Researcher: The target is a TfoX/Sxy family protein from an Actinomycetes bacterium.

Target sequence: MTDEPEAYRRLVEALLASDPAVSEAQMMGMPSLKLGSKMFGGLTGGHLVLRIGRGRAGELIESGRAKPFDPSGRDRPMKDWAMFPEPDDDWLALAEEAKGQTL

Starting nanobody, numbered sequentially along its chain: QVQLVESGGGLVQPGGRLRLSCAASGFTGDILLTQWYRQSPGTERELVAAINLDDDEIDYGDSVKGRFTISRDNAKTTVYLEMNSLKPEDTATYYCSAFYDFAFYWGRGTQVTVSS

Modeller: Every structure and outcome here comes from a computed prediction, and none is measured in an experiment.

Researcher: Round one brings D101L and F102L to the binder's CDR3. D101 hydrogen-bonds to target S32 and forms a salt bridge with K34, while F102 rests against target S32, M39, G41, G42, V49, F69 and W81. Does the variant bind more tightly than the starting design?

Modeller: Yes, it is predicted to bind more tightly, and it becomes the current lead. L101 lies against target M27, and L102 settles among target M30, M39, G42, L43, V49 and F69. Binder A103 and Y105 also reach target M28, and binder D59 pairs with target R74. Leucines plausibly suit this greasy, methionine-rich surface, though neither mutation can take the credit alone.

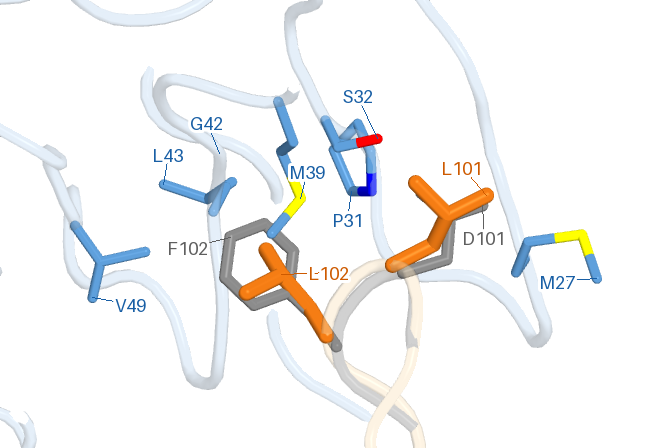
Binder D101L and F102L, with old side chains gray and new ones orange, beside target residues in blue, including M27, S32, M39, L43 and V49. Dashes in these pictures mark polar contacts in a single prediction; a bond that most other predictions lack is treated as absent in the text.

Researcher: Round two combines L32M in CDR1 with F99H in CDR3. L32 touches target M78 and W81, and F99 touches target F69 and P71. Upgrade or downgrade?

Modeller: A large predicted downgrade, so the current lead stays. The binder can no longer be placed reliably, leaving no new contacts to read. A more flexible methionine or a more polar histidine may fit these hydrophobic spots poorly.

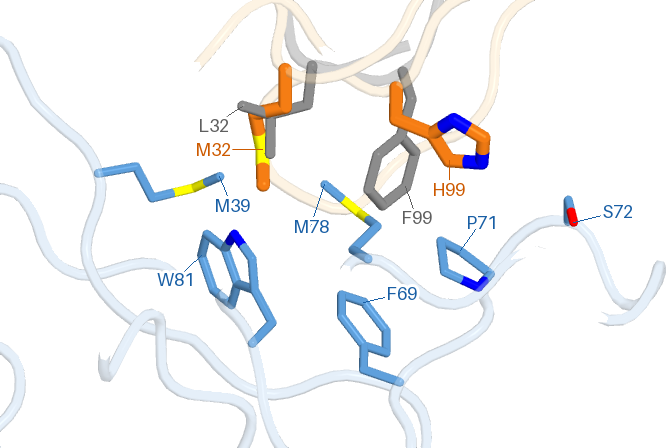
Binder L32M and F99H with target F69, P71, M78 and W81.

Researcher: Round three is D30E in CDR1 with A103V in CDR3. D30 forms salt bridges with target K38 and R51, and A103 touches target M28. What happens to binding?

Modeller: Predicted binding increases, and both mutations are carried forward. E30 keeps those salt bridges and also lies along target K38, while V103 spans target M27, M28 and M30. Binder Y105 gives up its contact with target M28. A little more reach with the same chemistry probably helps at one or both sites.

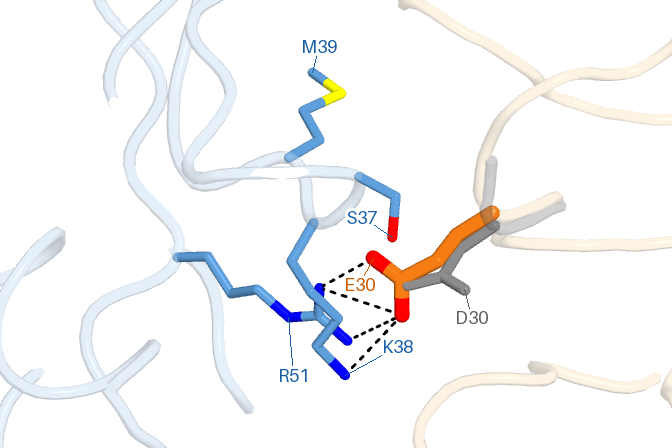
Binder D30E with target S37, K38, M39 and R51.

Researcher: Round four pairs G29K in CDR1 with Y105W in CDR3. G29 only grazes target S37, and Y105 leans on target M27. Is that affinity-enhancing, affinity-reducing or affinity-neutral?

Modeller: Strongly affinity-reducing in the prediction, so neither is kept. W105 contacts target M27 and M28, but K29 puts a positive charge near target K34. Repulsion is a plausible cause, although the loss of glycine's flexibility or the bulk of tryptophan could contribute.

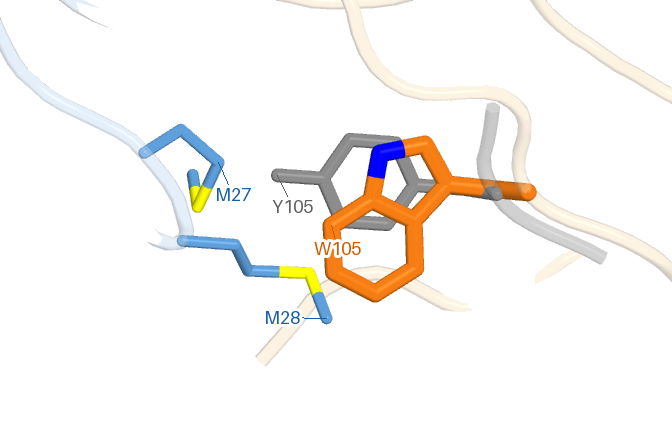
Binder Y105W with target M27 and M28.

Researcher: For round five, suppose E57D and L102G are present. E57, in CDR2, lies against target K79 in a salt bridge, and L102 fills the target pocket around M30, M39, V49 and F69. Is this a poorer binder?

Modeller: Yes, it is predicted to be far poorer, and the current lead stands. No dependable bound arrangement emerges. Glycine removes the side chain from that pocket and loosens the loop, which makes it the likelier cause, but this round does not separate the mutations.

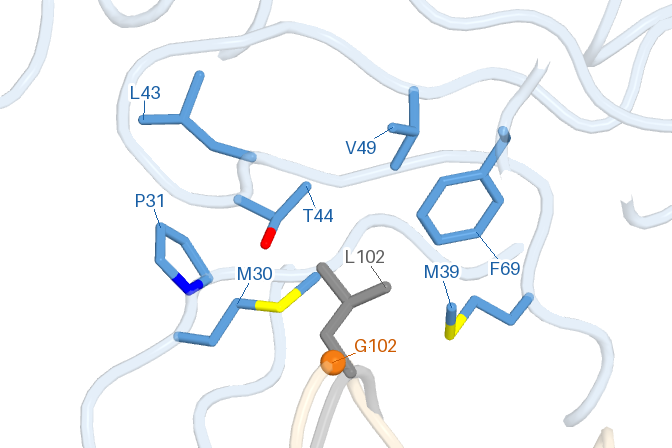
Binder L102G with target M30, M39, L43, V49 and F69.

Researcher: Round six puts Y100P and L101S into CDR3. Y100 just brushes target M27, while L101 sits against target A25 and M27. Does this bind more tightly than the current lead?

Modeller: No, modelled binding is much weaker, and both are dropped. The complex is too uncertain to assign contacts. Proline may distort the loop, and serine offers little to a hydrophobic patch.

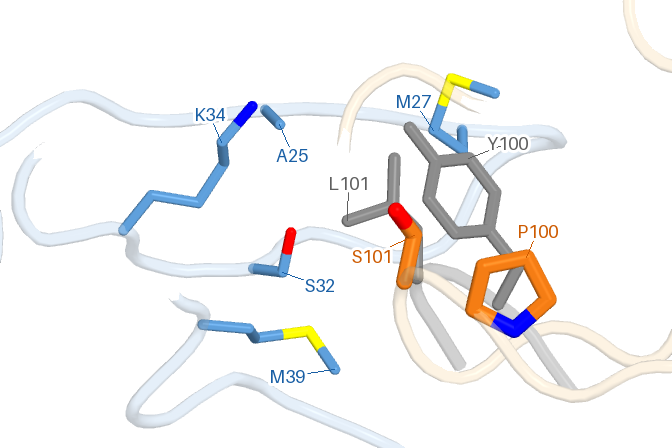
Binder Y100P and L101S with target A25, M27, S32, K34 and M39.

Researcher: Round seven tries E30Q with E57D. E30 pairs with target K38 and R51, and E57 with target K79. Is this an upgrade or a downgrade?

Modeller: Neither; it is a predicted sideways move, and the current lead remains. Q30 loses the salt bridges and only skims target S37 and K38, while D57 pairs with target R76. The charge at binder position 30 appears dispensable here, unless the new pairing compensates.

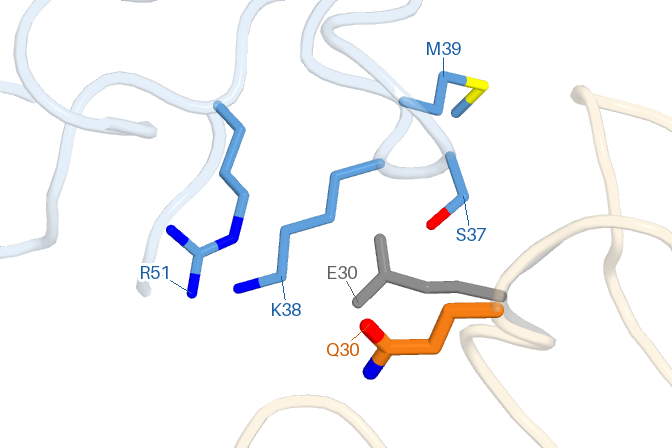
Binder E30Q with target S37, K38, M39 and R51.

Researcher: Round eight joins E57D to L102F. Again, E57 pairs with target K79, and L102 occupies the hydrophobic pocket. What does binding do?

Modeller: Computed binding stays put, and neither is adopted. D57 bridges to target R76 and K79. F102 fills the pocket, adding target S32, G41 and W81 but losing L43, and binder V103 slips off target M30. The pocket seems to accept either hydrophobic residue. With E57D tolerated again, the loss in round five points more firmly to glycine.

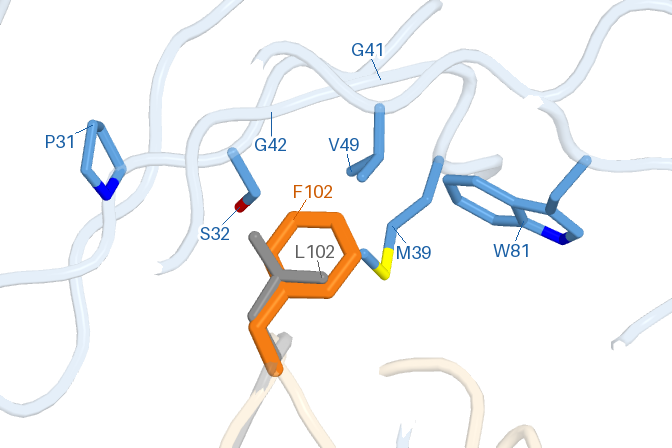
Binder L102F with target S32, M39, G41, G42, V49 and W81.

Researcher: Round nine has Q35M in CDR1 and I58W in CDR2. Q35 makes only glancing contact with target S72 and R74, and I58 has no consistent partner. How would you categorise the effect on affinity?

Modeller: Affinity-reducing, as modelled, so the current lead is unchanged. M35 stays at the same fringe, and W58 finds no lasting contact. Binder E30 loses its bridge to target K38, and binder L102 loses target L43, but similar losses are tolerated in earlier rounds. The contacts do not really explain this result.

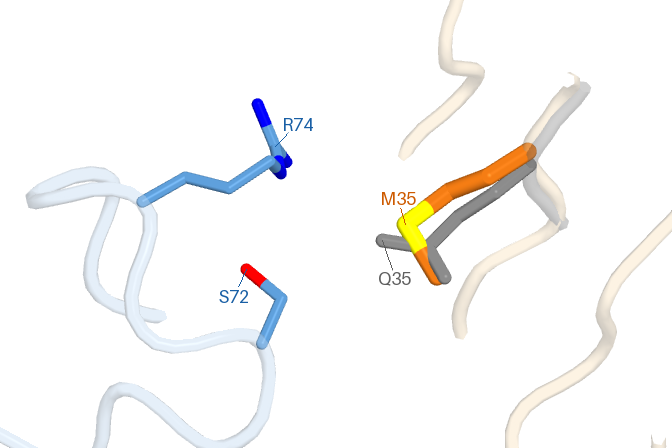
Binder Q35M with target S72 and R74.

Researcher: In round ten, suppose E30R and D54Q are present. E30 pairs with target K38 and R51. D54, in CDR2, also pairs with target R51, while sitting near the target's negatively charged D80. Does the binder become poorer?

Modeller: Yes, much poorer by prediction, and both are discarded. R30 hardly reaches target S37 and K38. Q54 hydrogen-bonds with target R51 and W81, but neither new residue forms a salt bridge to R51, and some hydrophobic packing elsewhere disappears. Removing both acids while bringing arginine toward a positive patch is probably costly.

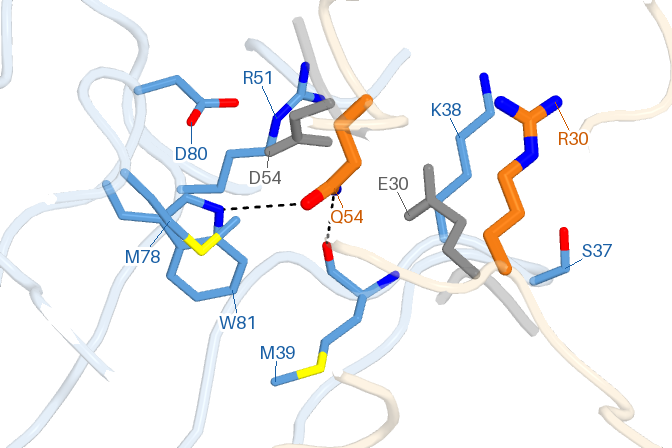
Binder E30R and D54Q with target S37, K38, R51, D80 and W81.

Researcher: Round eleven combines A50W in CDR2 with L102F. A50 has no regular contact with the target, and L102 sits in its pocket beside target M39 and V49. Is binding tighter than for the current lead?

Modeller: No, predicted binding is essentially unchanged, so neither goes forward. W50 rests on target R76, and F102 makes the same contacts as in round eight, with binder V103 again losing target M30. Extra aromatic bulk apparently brings no net benefit here.

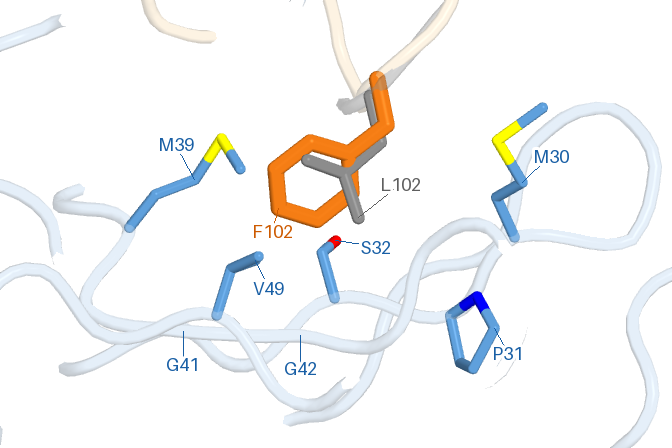
Binder L102F with target M30, S32, M39, G42 and V49.

Researcher: Round twelve is V103P with F104W in CDR3. V103 covers target M27, M28 and M30, and F104 lies against target P71 and S72. Upgrade or downgrade?

Modeller: A steep downgrade in the prediction, and the current lead holds. There is no trustworthy pose to inspect. Proline could bend the loop away from the target's methionines, or tryptophan could crowd its site; this pair cannot tell us which.

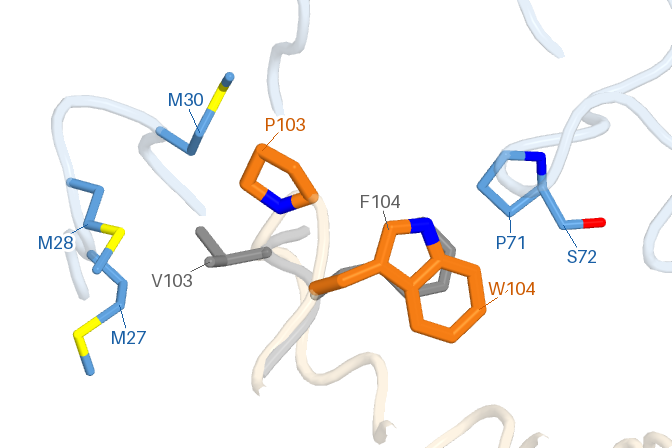
Binder V103P and F104W, laid onto the earlier design's pose, with target M27, M28, M30, P71 and S72.

Researcher: Round thirteen introduces D55E in CDR2 and F99Y in CDR3. D55 forms a salt bridge with target R54, and F99 contacts target F69, P71 and M78. What happens to binding?

Modeller: It is expected to stay about level, and neither is retained. Y99 keeps the same partners. E55 loses steady contact, but binder D56 and E57 take up target R54, while the bridges to target K38 and K79 lapse. Neighbouring acids seem able to cover for one another.

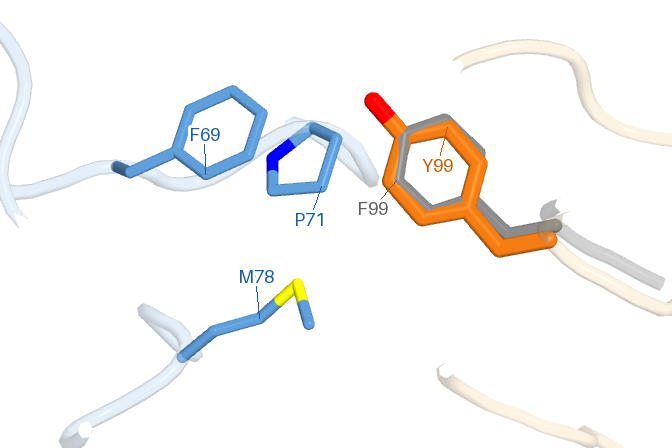
Binder F99Y with target F69, P71 and M78.

Researcher: Round fourteen pairs D54E with F104W. D54 bridges to target R51 close to target D80, and F104 touches target P71 and S72. Does this enhance affinity, reduce it or leave it alone?

Modeller: It is predicted to enhance affinity, and this variant becomes the current lead. E54 keeps the salt bridge and adds a hydrogen bond to target W81, though target D80 remains close. W104 keeps its packing and hydrogen-bonds to the backbone of target P71, which a phenylalanine side chain cannot do. Binder L33 also reaches target M78, and binder Q35 bonds to target R74. Either mutation could drive the gain, but tryptophan's fit here suggests that proline is the problem in round twelve.

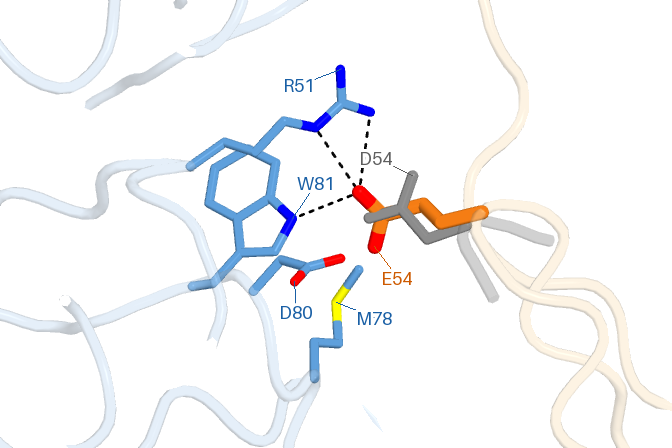
Binder D54E with target R51, M78, D80 and W81.

Researcher: For round fifteen, suppose E54I and Y105F are present. E54 engages target R51 and W81 near D80, and Y105 rests on target M27. Would that make a poorer binder?

Modeller: Yes, a poorer one as computed, so both are left behind. I54 touches target R51 but loses the salt bridge and the hydrogen bond to target W81. F105 still contacts target M27, while binder Q35 and D59 lose their bonds to target R74. Losing the acid is the likelier cause, even though it removes a like charge from beside target D80.

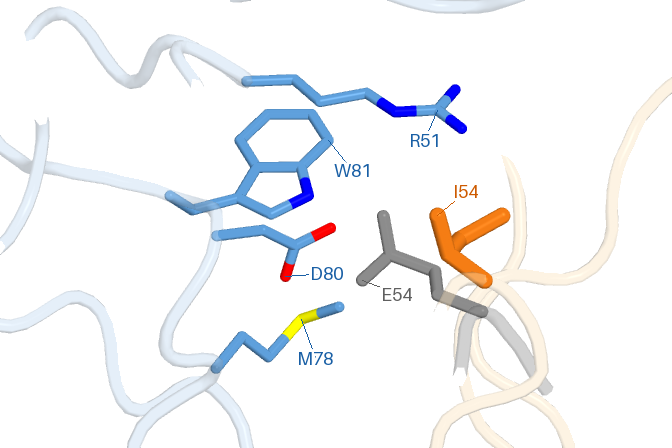
Binder E54I with target R51, M78, D80 and W81.

Researcher: Round sixteen is G29N with E57T. G29 scarcely meets target S37, and E57 pairs with target K79. Does this variant bind more tightly than the current lead?

Modeller: No, modelled binding is about the same, and the current lead stays. N29 nestles against target K34 and S37, while T57 has no stable partner. Either the bridge to target K79 matters little, or the new packing offsets its loss.

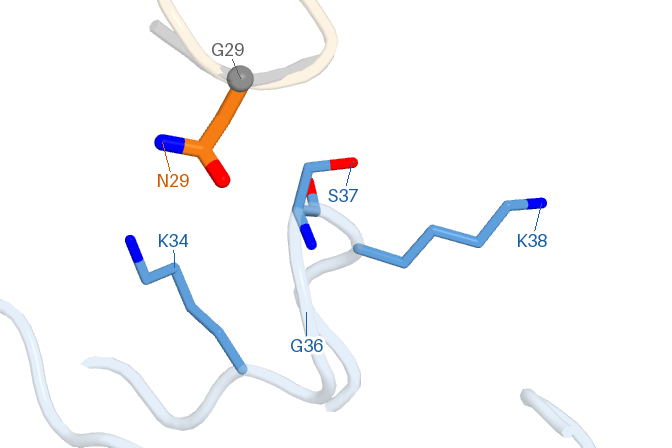
Binder G29N with target K34, G36, S37 and K38.

Researcher: Which design comes out best overall?

Modeller: The one from round fourteen, carrying D30E, D54E, D101L, F102L, A103V and F104W. It is predicted to bind far better than the starting design, with a confidently modelled interface.

Final sequence: QVQLVESGGGLVQPGGRLRLSCAASGFTGEILLTQWYRQSPGTERELVAAINLEDDEIDYGDSVKGRFTISRDNAKTTVYLEMNSLKPEDTATYYCSAFYLLVWYWGRGTQVTVSS

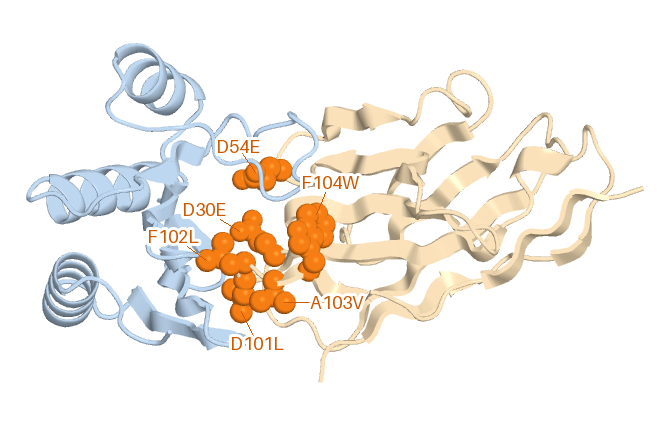
The whole final complex, with the target pale blue, the binder pale orange and the side chains that differ from the start as orange spheres.

Researcher: What does this target want from a binder?

Modeller: The predictions favor a hydrophobic CDR3. Binder L101 and V103 cover the methionine patch around target M27, and leucine or phenylalanine at binder position 102 fills the pocket by target M39, V49 and F69. Phenylalanine or tyrosine at binder 99 and tryptophan at 104 flank target P71, while binder L32 in CDR1 covers target M78 and W81.

Around that core, they favor acids facing the target's positive residues, especially glutamate at binder 54 for target R51, supported by binder E30. Binder D55, E57 and D59 meet target R54, K79, and R74 with R76, respectively, although positions 55 and 57 look forgiving.

They disfavor designs with positive charges at binder 29 or 30, no acid at 54, proline at 100 or 103, or small or polar residues at 99, 101 or 102. Because the mutations come in pairs, these preferences for individual positions remain inferences.